How does a small helical protein grip a surface that mixes greasy side chains with charged ones? It has to cover the hydrocarbon while giving partners to any polar groups it shields from water. The target here is an Arc family DNA-binding protein from the Pseudomonas syringae group, and the design is a 75-residue minibinder.

Target sequence: MSRTDPQFNLRIPETLRDMVAASAKEHGRSATAEILARLEISFANDEITGRDLLPADRALALAELSKRDLGEQLKNEINRSIIISARGGHTRTSVSLSDYELANLPPERLRFLDDITRNLEALGYEVSLNGFDRMLIDFSSPAS

Starting binder: MKELEKLFEKFLKEAEKEYDEHDIEQLKKLLEYLKEGEVIHVAKLLLKNFMENGGPEVKELYEEIMKEYEKEEKQ

Predicted starting complex, target first:
Amino acid sequence: MSRTDPQFNLRIPETLRDMVAASAKEHGRSATAEILARLEISFANDEITGRDLLPADRALALAELSKRDLGEQLKNEINRSIIISARGGHTRTSVSLSDYELANLPPERLRFLDDITRNLEALGYEVSLNGFDRMLIDFSSPAS
Amino acid sequence: MKELEKLFEKFLKEAEKEYDEHDIEQLKKLLEYLKEGEVIHVAKLLLKNFMENGGPEVKELYEEIMKEYEKEEKQ
């Protein structure tokens, strides 16, 4: 006597199916397990963003999940800012750099910023730096 | 190269007429980035931002520096 979960049938676009399959392979689990994990995380995130103040243990867990090199963290912030701005009907956005405390870093520790700004321009964005405080990203007239 | 350094000195002299000591220290750092060849794109973006409010003499020297820098990069 084993208990089975209910089944739910979905039609999934081929591109999304392939993305799920690739991610599942990367995580060493089935496509079904990958989908379930992503849904569980999505609902957990809704609870966090739609609740009162965040408990400290949840904040610590989020910080541990977000540990990355500065380049990966900044790329994620940039993508999020672009998507939010585009969904709001805008063609530019800005990203704060002040939390990275870049002004006192030696040049070799700033190569990730050099790489990111060049890559953004190669992707068609117009990029400006207002000191080490803010990056301005404009996509009203893509160059590439 | 000696021409680029001469342009840097002229640029900083003109900039001292318009920018405070903190901004001048930042400009010196950015010119050093260009001289050493590190974080070149970031240095150019930051210098461009400084020049947006600069007077015509400072902007002209900035353009000469960029032109001379590109010439030396190709050597």
């Amino acid at each position: 006597m084993s208990r089975t979960d209910p089944q739910f049938n979905l039609r999934i676009p081929e591109t999304l199916r392939d993305m799920v399959a690739a991610s599942a392979k990367e995580h060493g689990r089935s496509a079904t397990a990958e989908i379930l994990a992503r849904l569980e995380i999505s609902f957990a995130n809704d609870e966090i963003t739609g609740r009162d103040l965040l408990p400290a243990d949840r904040a610590l867990a989020l910080a541990e999940l977000s540990k990355r090199d500065l380049g990966e963290q900044l790329k994620n912030e940039i993508n999020r800012s672009i998507i939010i701005s585009a969904r709001g009907g805008h063609t530019r956005t800005s990203v704060s750099l002040s939390d990275y405390e870049l002004a006192n870093l030696p040049p070799e520790r700033l190569r990730f910023l050099d790489d990111i700004t060049r890559n953004l321009e190669a992707l068609g964005y117009e990029v400006s730096l207002n000191g080490f405080d803010r990056m301005l990203i404009d996509f009203s007239s893509p160059a590439s | 190269m000696k021409e680029l350094e001469k342009l840097f000195e002229k640029f900083l002299k003109e900039a001292e007429k318009e920018y405070d000591e903190h901004d001048i220290e930042q400009l010196k750092k950015l010119l050093e980035y260009l001289k050493e060849g590190e974080v070149i794109h970031v240095a150019k973006l930051l210098l461009k931002n400084f020049m947006e409010n600069g007077g015509p003499e400072v902007k002209e020297l900035y353009e000469e520096i960029m032109k001379e820098y590109e010439k030396e990069e190709k050597q």

All structures and outcomes are computed predictions, untested by experiment. Residues numbered above 100 belong to the target, and the rest to the binder. Each trial is compared with the reference, the best design so far, and its replacements carry forward only if it becomes the new reference.

## Trial 1

K29 hydrogen-bonds to the A103 backbone, L46 rests on L129, G131 and F132, and N49 meets L129. Does K29N/L46A/N49M impair binding?

Result: Yes, predicted binding is impaired, and the binder cannot be placed reliably. Shorter side chains at 29 and 46 may fall short of their partners.

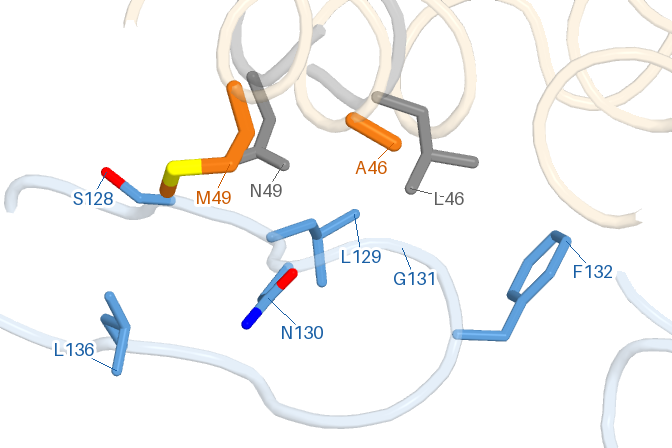
N49M and L46A near target L129, G131 and F132, with old side chains gray, new ones orange and target residues blue. In every panel, a dashed line is a polar contact in that particular model; a bond that most other predictions lack is treated as absent in the text.

## Trial 2

E38 forms a salt bridge with R111, H41 hydrogen-bonds to E121, and V42 and L45 flank L129. Judge E38D/H41N/V42A/L45R: does binding drop?

Result: Yes, predicted binding drops, with no dependable pose. Arginine plausibly brings an unwelcome charge to the hydrophobic patch around V127 and L129.

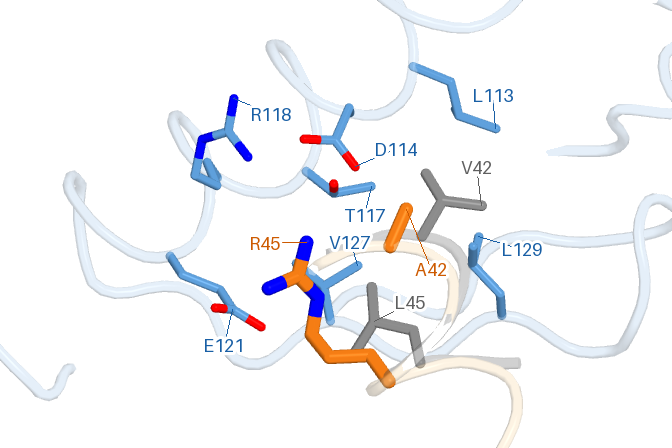
V42A and L45R, overlaid on the reference pose, near L113, T117 and L129.

## Trial 3

Y33 and V39 lie against P107, V39 also meets L110 and D114, and H41 reaches E121. What does Y33W/V39D/H41R do to binding?

Result: Predicted binding is greatly reduced and the pose is uncertain. One suspect is D39, an acid placed beside both greasy L110 and acidic D114.

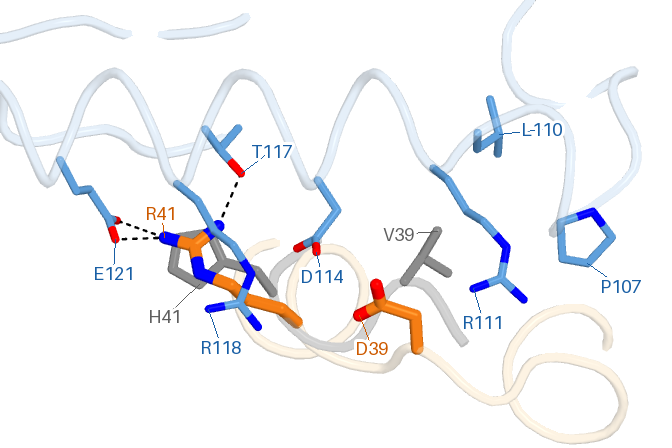
H41R and V39D near L110, D114 and E121.

## Trial 4

K29 bonds to the A103 backbone, E38 pairs with R111, and the I40 backbone bonds to D114. Does K29A/E38A/I40F weaken binding?

Result: Yes, it is predicted to, and no clear pose emerges. The alanines cannot make the old polar links, which may explain the loss.

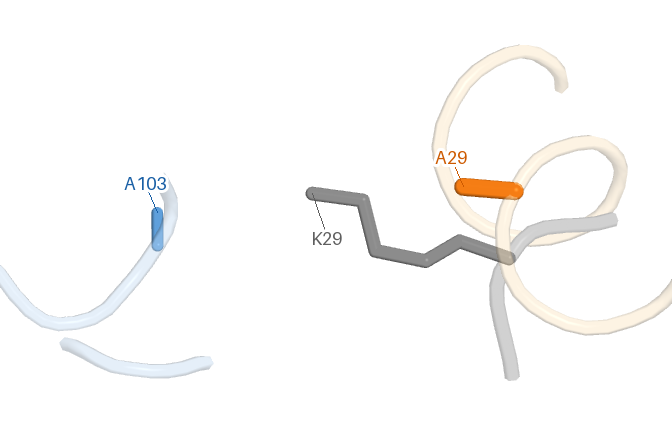
K29A, overlaid on the reference pose, near A103.

## Trial 5

V39, in the loop before helix 3, contacts P107, L110 and D114, while L46 covers L129, G131 and F132. Does binding drop with V39A/L46I?

Result: No, predicted binding climbs, making this the reference. A39 only grazes its neighbors, I46 keeps leucine's partners, Y33 gains F132 and L45 loses V127. A smaller loop residue may let the binder settle differently, though neither replacement is tested alone.

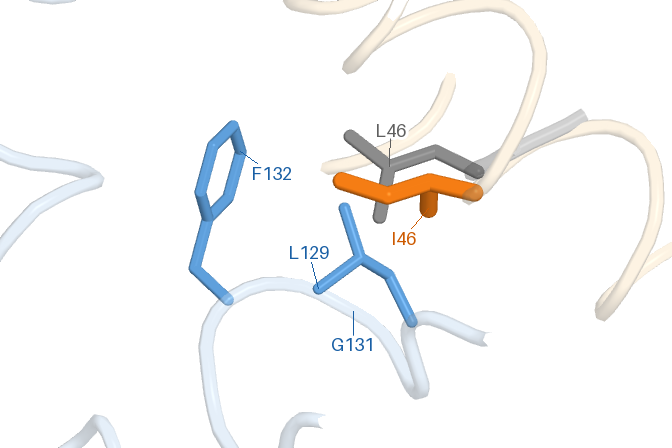
L46I beside L129, G131 and F132.

## Trial 6

E38 now touches P107 and E108, the I40 backbone holds D114, and L45 lies on T117 and L129. How does E38T/I40Y/L45E affect binding?

Result: Predicted binding falls steeply, without a trustworthy pose. Glutamate at 45 would probably pay heavily to shed water against L129.

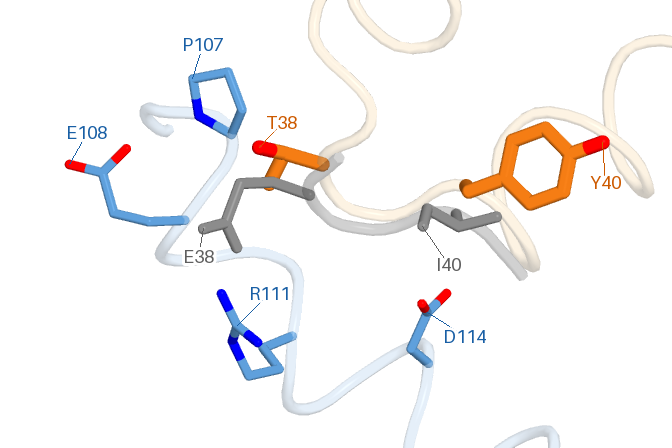
E38T and I40Y near P107, R111 and D114.

## Trial 7

K29 bonds to the A103 backbone, and E38 sits against P107 and E108. Does K29A/E38K impair binding?

Result: Yes, modelled binding is impaired. K38 forms a salt bridge with E108, but A29 has no lasting target contact. The new charge pair may not repay the lost hydrogen bond, or lysine may sit poorly near R111.

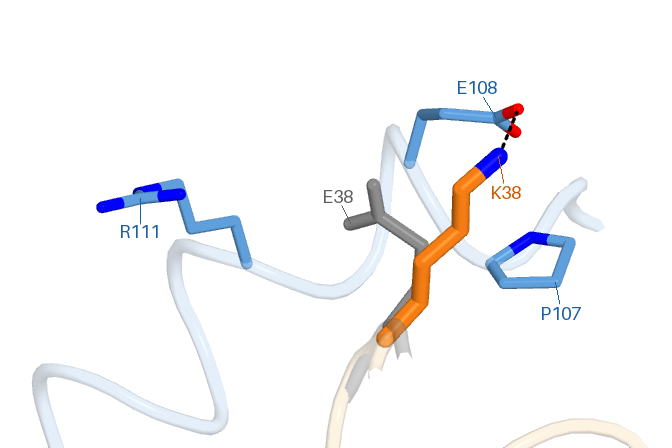
E38K near P107, E108 and R111.

## Trial 8

H22, on helix 2, only brushes D133. Judge H22K: does binding drop?

Result: No, predicted binding rises, and H22K joins the reference. K22 makes no persistent contact, though A39 settles against L110. The contacts do not clearly explain the gain, but longer-range attraction to D133 is possible.

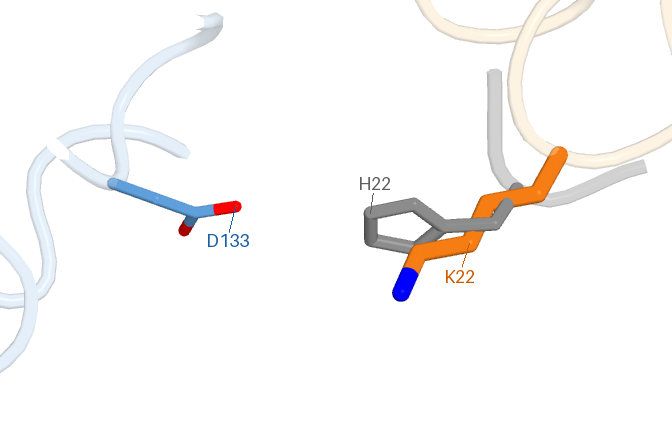
H22K near D133.

## Trial 9

L30 skims F132, A39 meets L110, and I46 covers L129, G131 and F132. What follows from L30E/A39H/I46W?

Result: Predicted binding is much weaker, and the placement is unresolved. Histidine and tryptophan may crowd snug positions, while E30 brings charge toward an aromatic ring.

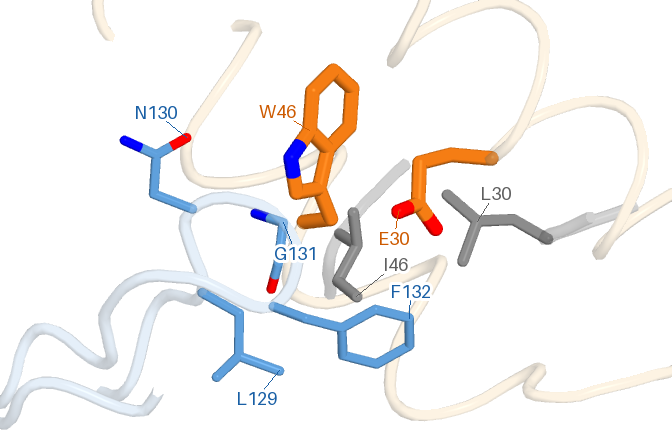
I46W and L30E near L129, G131 and F132.

## Trial 10

E38 again pairs with R111. V42 contacts L113, D114, L129 and F132, with I46 and N49 also on L129. Does E38A/V42A/I46L/N49G impair binding?

Result: Yes, severely, in the prediction. The salt bridge goes, A42 loses L129 and F132, and G49 hardly reaches L129, while L46 keeps the same partners. Q26 gains F132 and Y33 bonds to the L102 and L105 backbones, but these apparently cannot offset the stripped side chains.

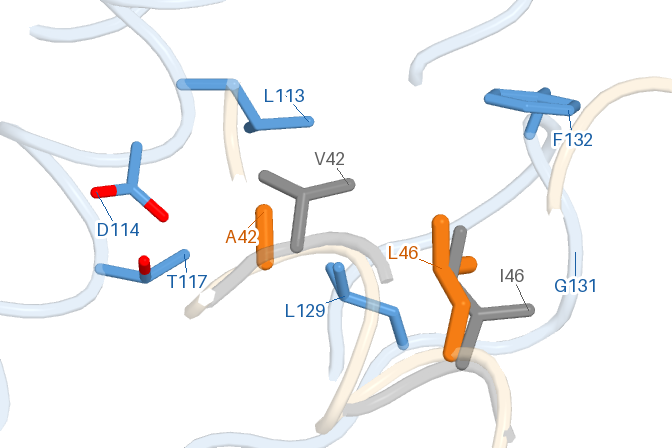
V42A and I46L near L113, L129 and F132.

## Trial 11

Q26 grazes G131 and F132, and E36 grazes P107. H41 lies along T117 and R118 and hydrogen-bonds to D114 and E121. Does binding drop with Q26D/E36V/H41K?

Result: No, computed binding climbs, giving a new reference. K41 keeps the backbone bond to D114 and forms a salt bridge with E121, a plausible source of the gain. D26 meets F132 as V42 loses it, and V36 still only skims P107.

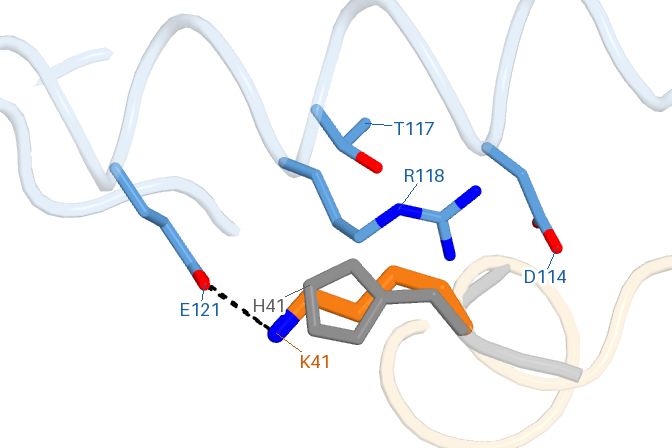
H41K among D114, R118 and E121.

## Trial 12

V42 contacts L113, D114 and L129, whereas L31 and G54 have no regular target partner. What is the consequence of L31G/V42T/G54A?

Result: Predicted binding is essentially unaltered, so the reference stays. T42 adds a hydrogen bond to D114 but loses L113, and K41 gains T117. These shifts may cancel, or glycine in helix 2 may offset a benefit.

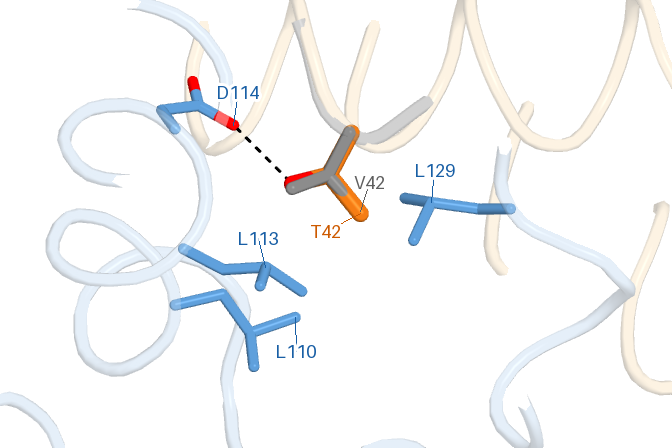
V42T near L113, D114 and L129.

## Trial 13

Y33 spans P107, L110 and F132, while V42 and I46 share L129. Does Y33F/V42S/I46L impair binding?

Result: Yes, predicted binding suffers badly, with no settled pose. Serine lacks the branched side chain that fills position 42, which may matter even among such modest replacements.

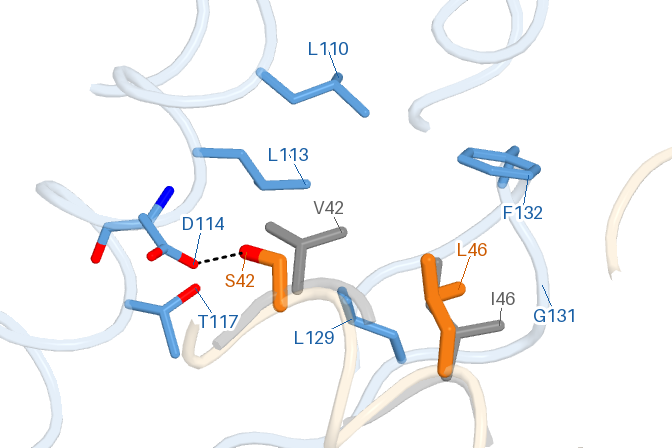
V42S and I46L near L113, D114 and L129.

## Trial 14

E38 pairs with R111, A39 touches P107 and L110, and L45 and I46 cover L129. Judge E38R/A39G/L45F/I46T: does binding drop?

Result: Yes, predicted binding drops sharply, and the pose is unreliable. R38 could repel R111, glycine could loosen the loop, and the other replacements reshape the hydrophobic contact.

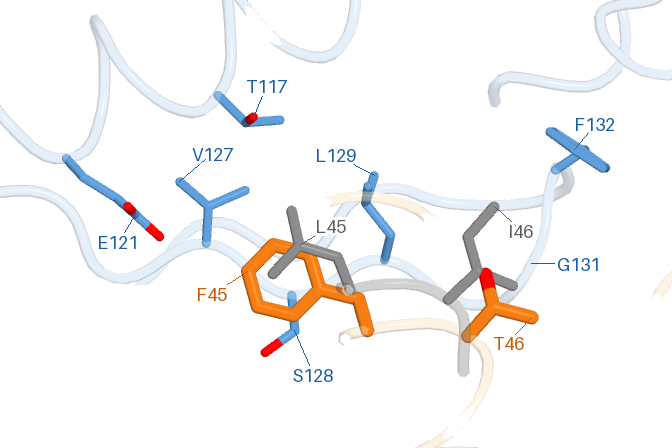
L45F and I46T near T117, L129 and F132.

## Trial 15

D26 meets F132, A39 meets P107 and L110, L45 meets T117 and L129, and N49 meets L129 and N130. How does D26L/A39S/L45V/N49Y affect binding?

Result: Predicted binding is greatly reduced, and the binder's position is unclear. Valine may be too short at 45, or tyrosine too bulky at 49.

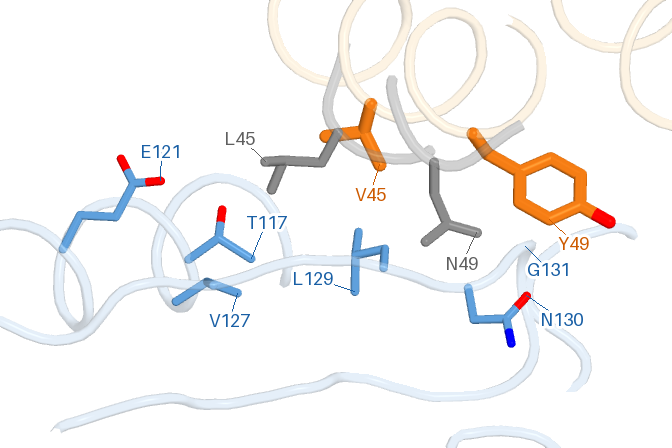
L45V and N49Y, overlaid on the reference pose, near T117, L129 and N130.

## Trial 16

V42 contacts L113, D114 and L129, while M1, Y62 and K74 make no sustained target contact. Does M1S/V42T/Y62G/K74A impair binding?

Result: No, it improves predicted binding and becomes the reference. T42 adds hydrogen bonding to D114 and this time keeps L113, though not L129. K22 pairs with D133 and K29 leans on A103, while L30 leaves F132 and D26 lies near the like-charged D133. Since V42T also appears in the neutral trial 12, the accompanying replacements probably matter.

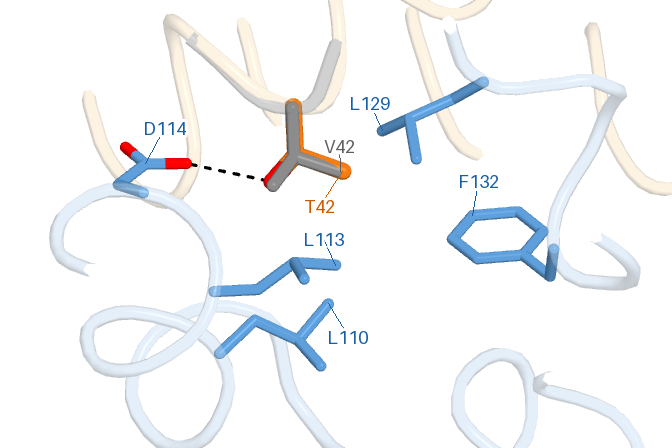
V42T near L110, L113 and D114.

## Trial 17

D26, Y33 and I46 all touch F132, and F50 brushes G131. Does binding drop with D26L/Y33F/I46V/F50L?

Result: Yes, modelled binding drops. L26 removes the like-charge pairing, F33 keeps tyrosine's partners and K29 gains F132. However, V46 loses F132 and L50 drifts out of contact, so thinner coverage there is a likely cost.

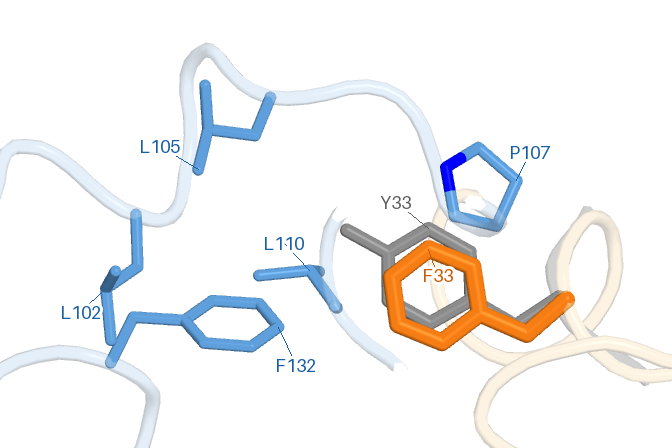
Y33F near P107, L110 and F132.

## Trial 18

V36 now rests on P107, and Y69, in helix 4, has no stable target contact. What does V36Q/Y69V do to binding?

Result: Predicted binding is much reduced. Q36 only skims P107, and K29 gains F132. These small shifts hardly explain so large a loss, and Y69 may help support the binder's fold.

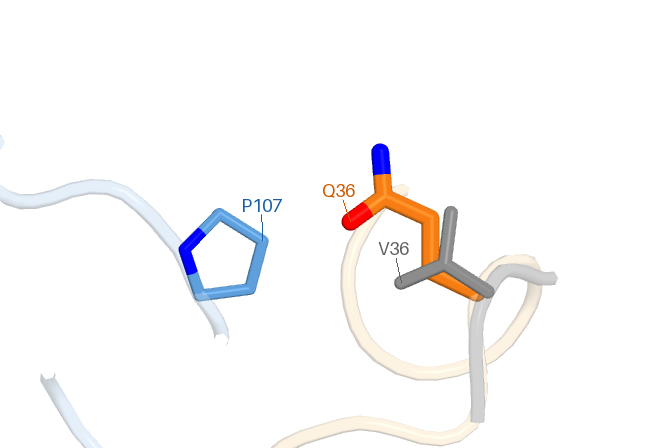
V36Q beside P107.

## Trial 19

Y33 spans P107, L110 and F132, the I40 backbone bonds to D114, and E72 is away from the interface. Does Y33M/I40V/E72I impair binding?

Result: No, predicted binding improves, and these replacements are kept. M33 and V40 preserve the old contacts, K29 adds F132 and a bond to the L105 backbone, and E32 reaches P107. Flexible methionine may let helix 2 fit more closely.

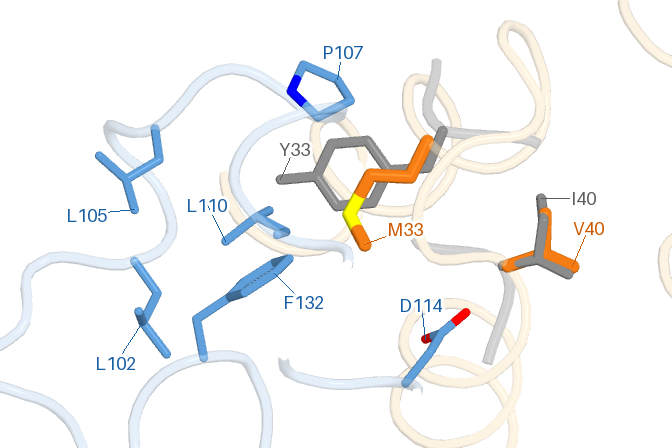
Y33M and I40V near P107, L110, D114 and F132.

## What the predictions favor

The trial 19 design is the best overall, with a confidently modelled interface and far better predicted binding than the start.

Final binder: SKELEKLFEKFLKEAEKEYDEKDIEDLKKLLEMLKVGEAVKTAKLILKNFMENGGPEVKELGEEIMKEYEKIEAQ

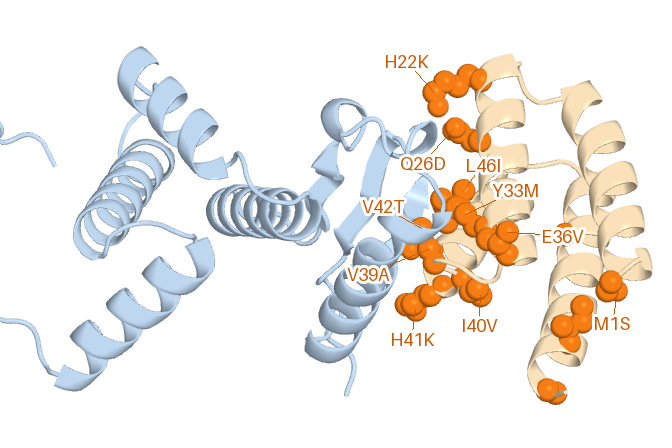
The final complex, with the target pale blue, the binder pale orange and side chains that differ from the start as orange spheres.

The predictions favor a binder that presents the backbone of positions 40 to 42, at the start of helix 3, to target D114. Position 40 suits valine or isoleucine, and 42 suits valine or threonine, whose hydroxyl can also bond to D114. Further along, L45 and I46 supply medium-sized aliphatic cover for L129, with I46 reaching G131 and F132 and N49 at the edge.

Around P107 and L110, the preference is for methionine at 33, valine at 36 and a small alanine at 39. Polar partners ring these contacts: E38 for R111, K41 for E121, K22 for D133, and the long K29 for the A103 and L105 backbones.

The predictions discourage charge at 39 or 45, aromatic bulk at 40, 45 or 46, shrinking 29, 42 or 46, and giving up the glutamate at 38. Because every replacement except H22K is tested in combination, these preferences are inferences from recurring patterns.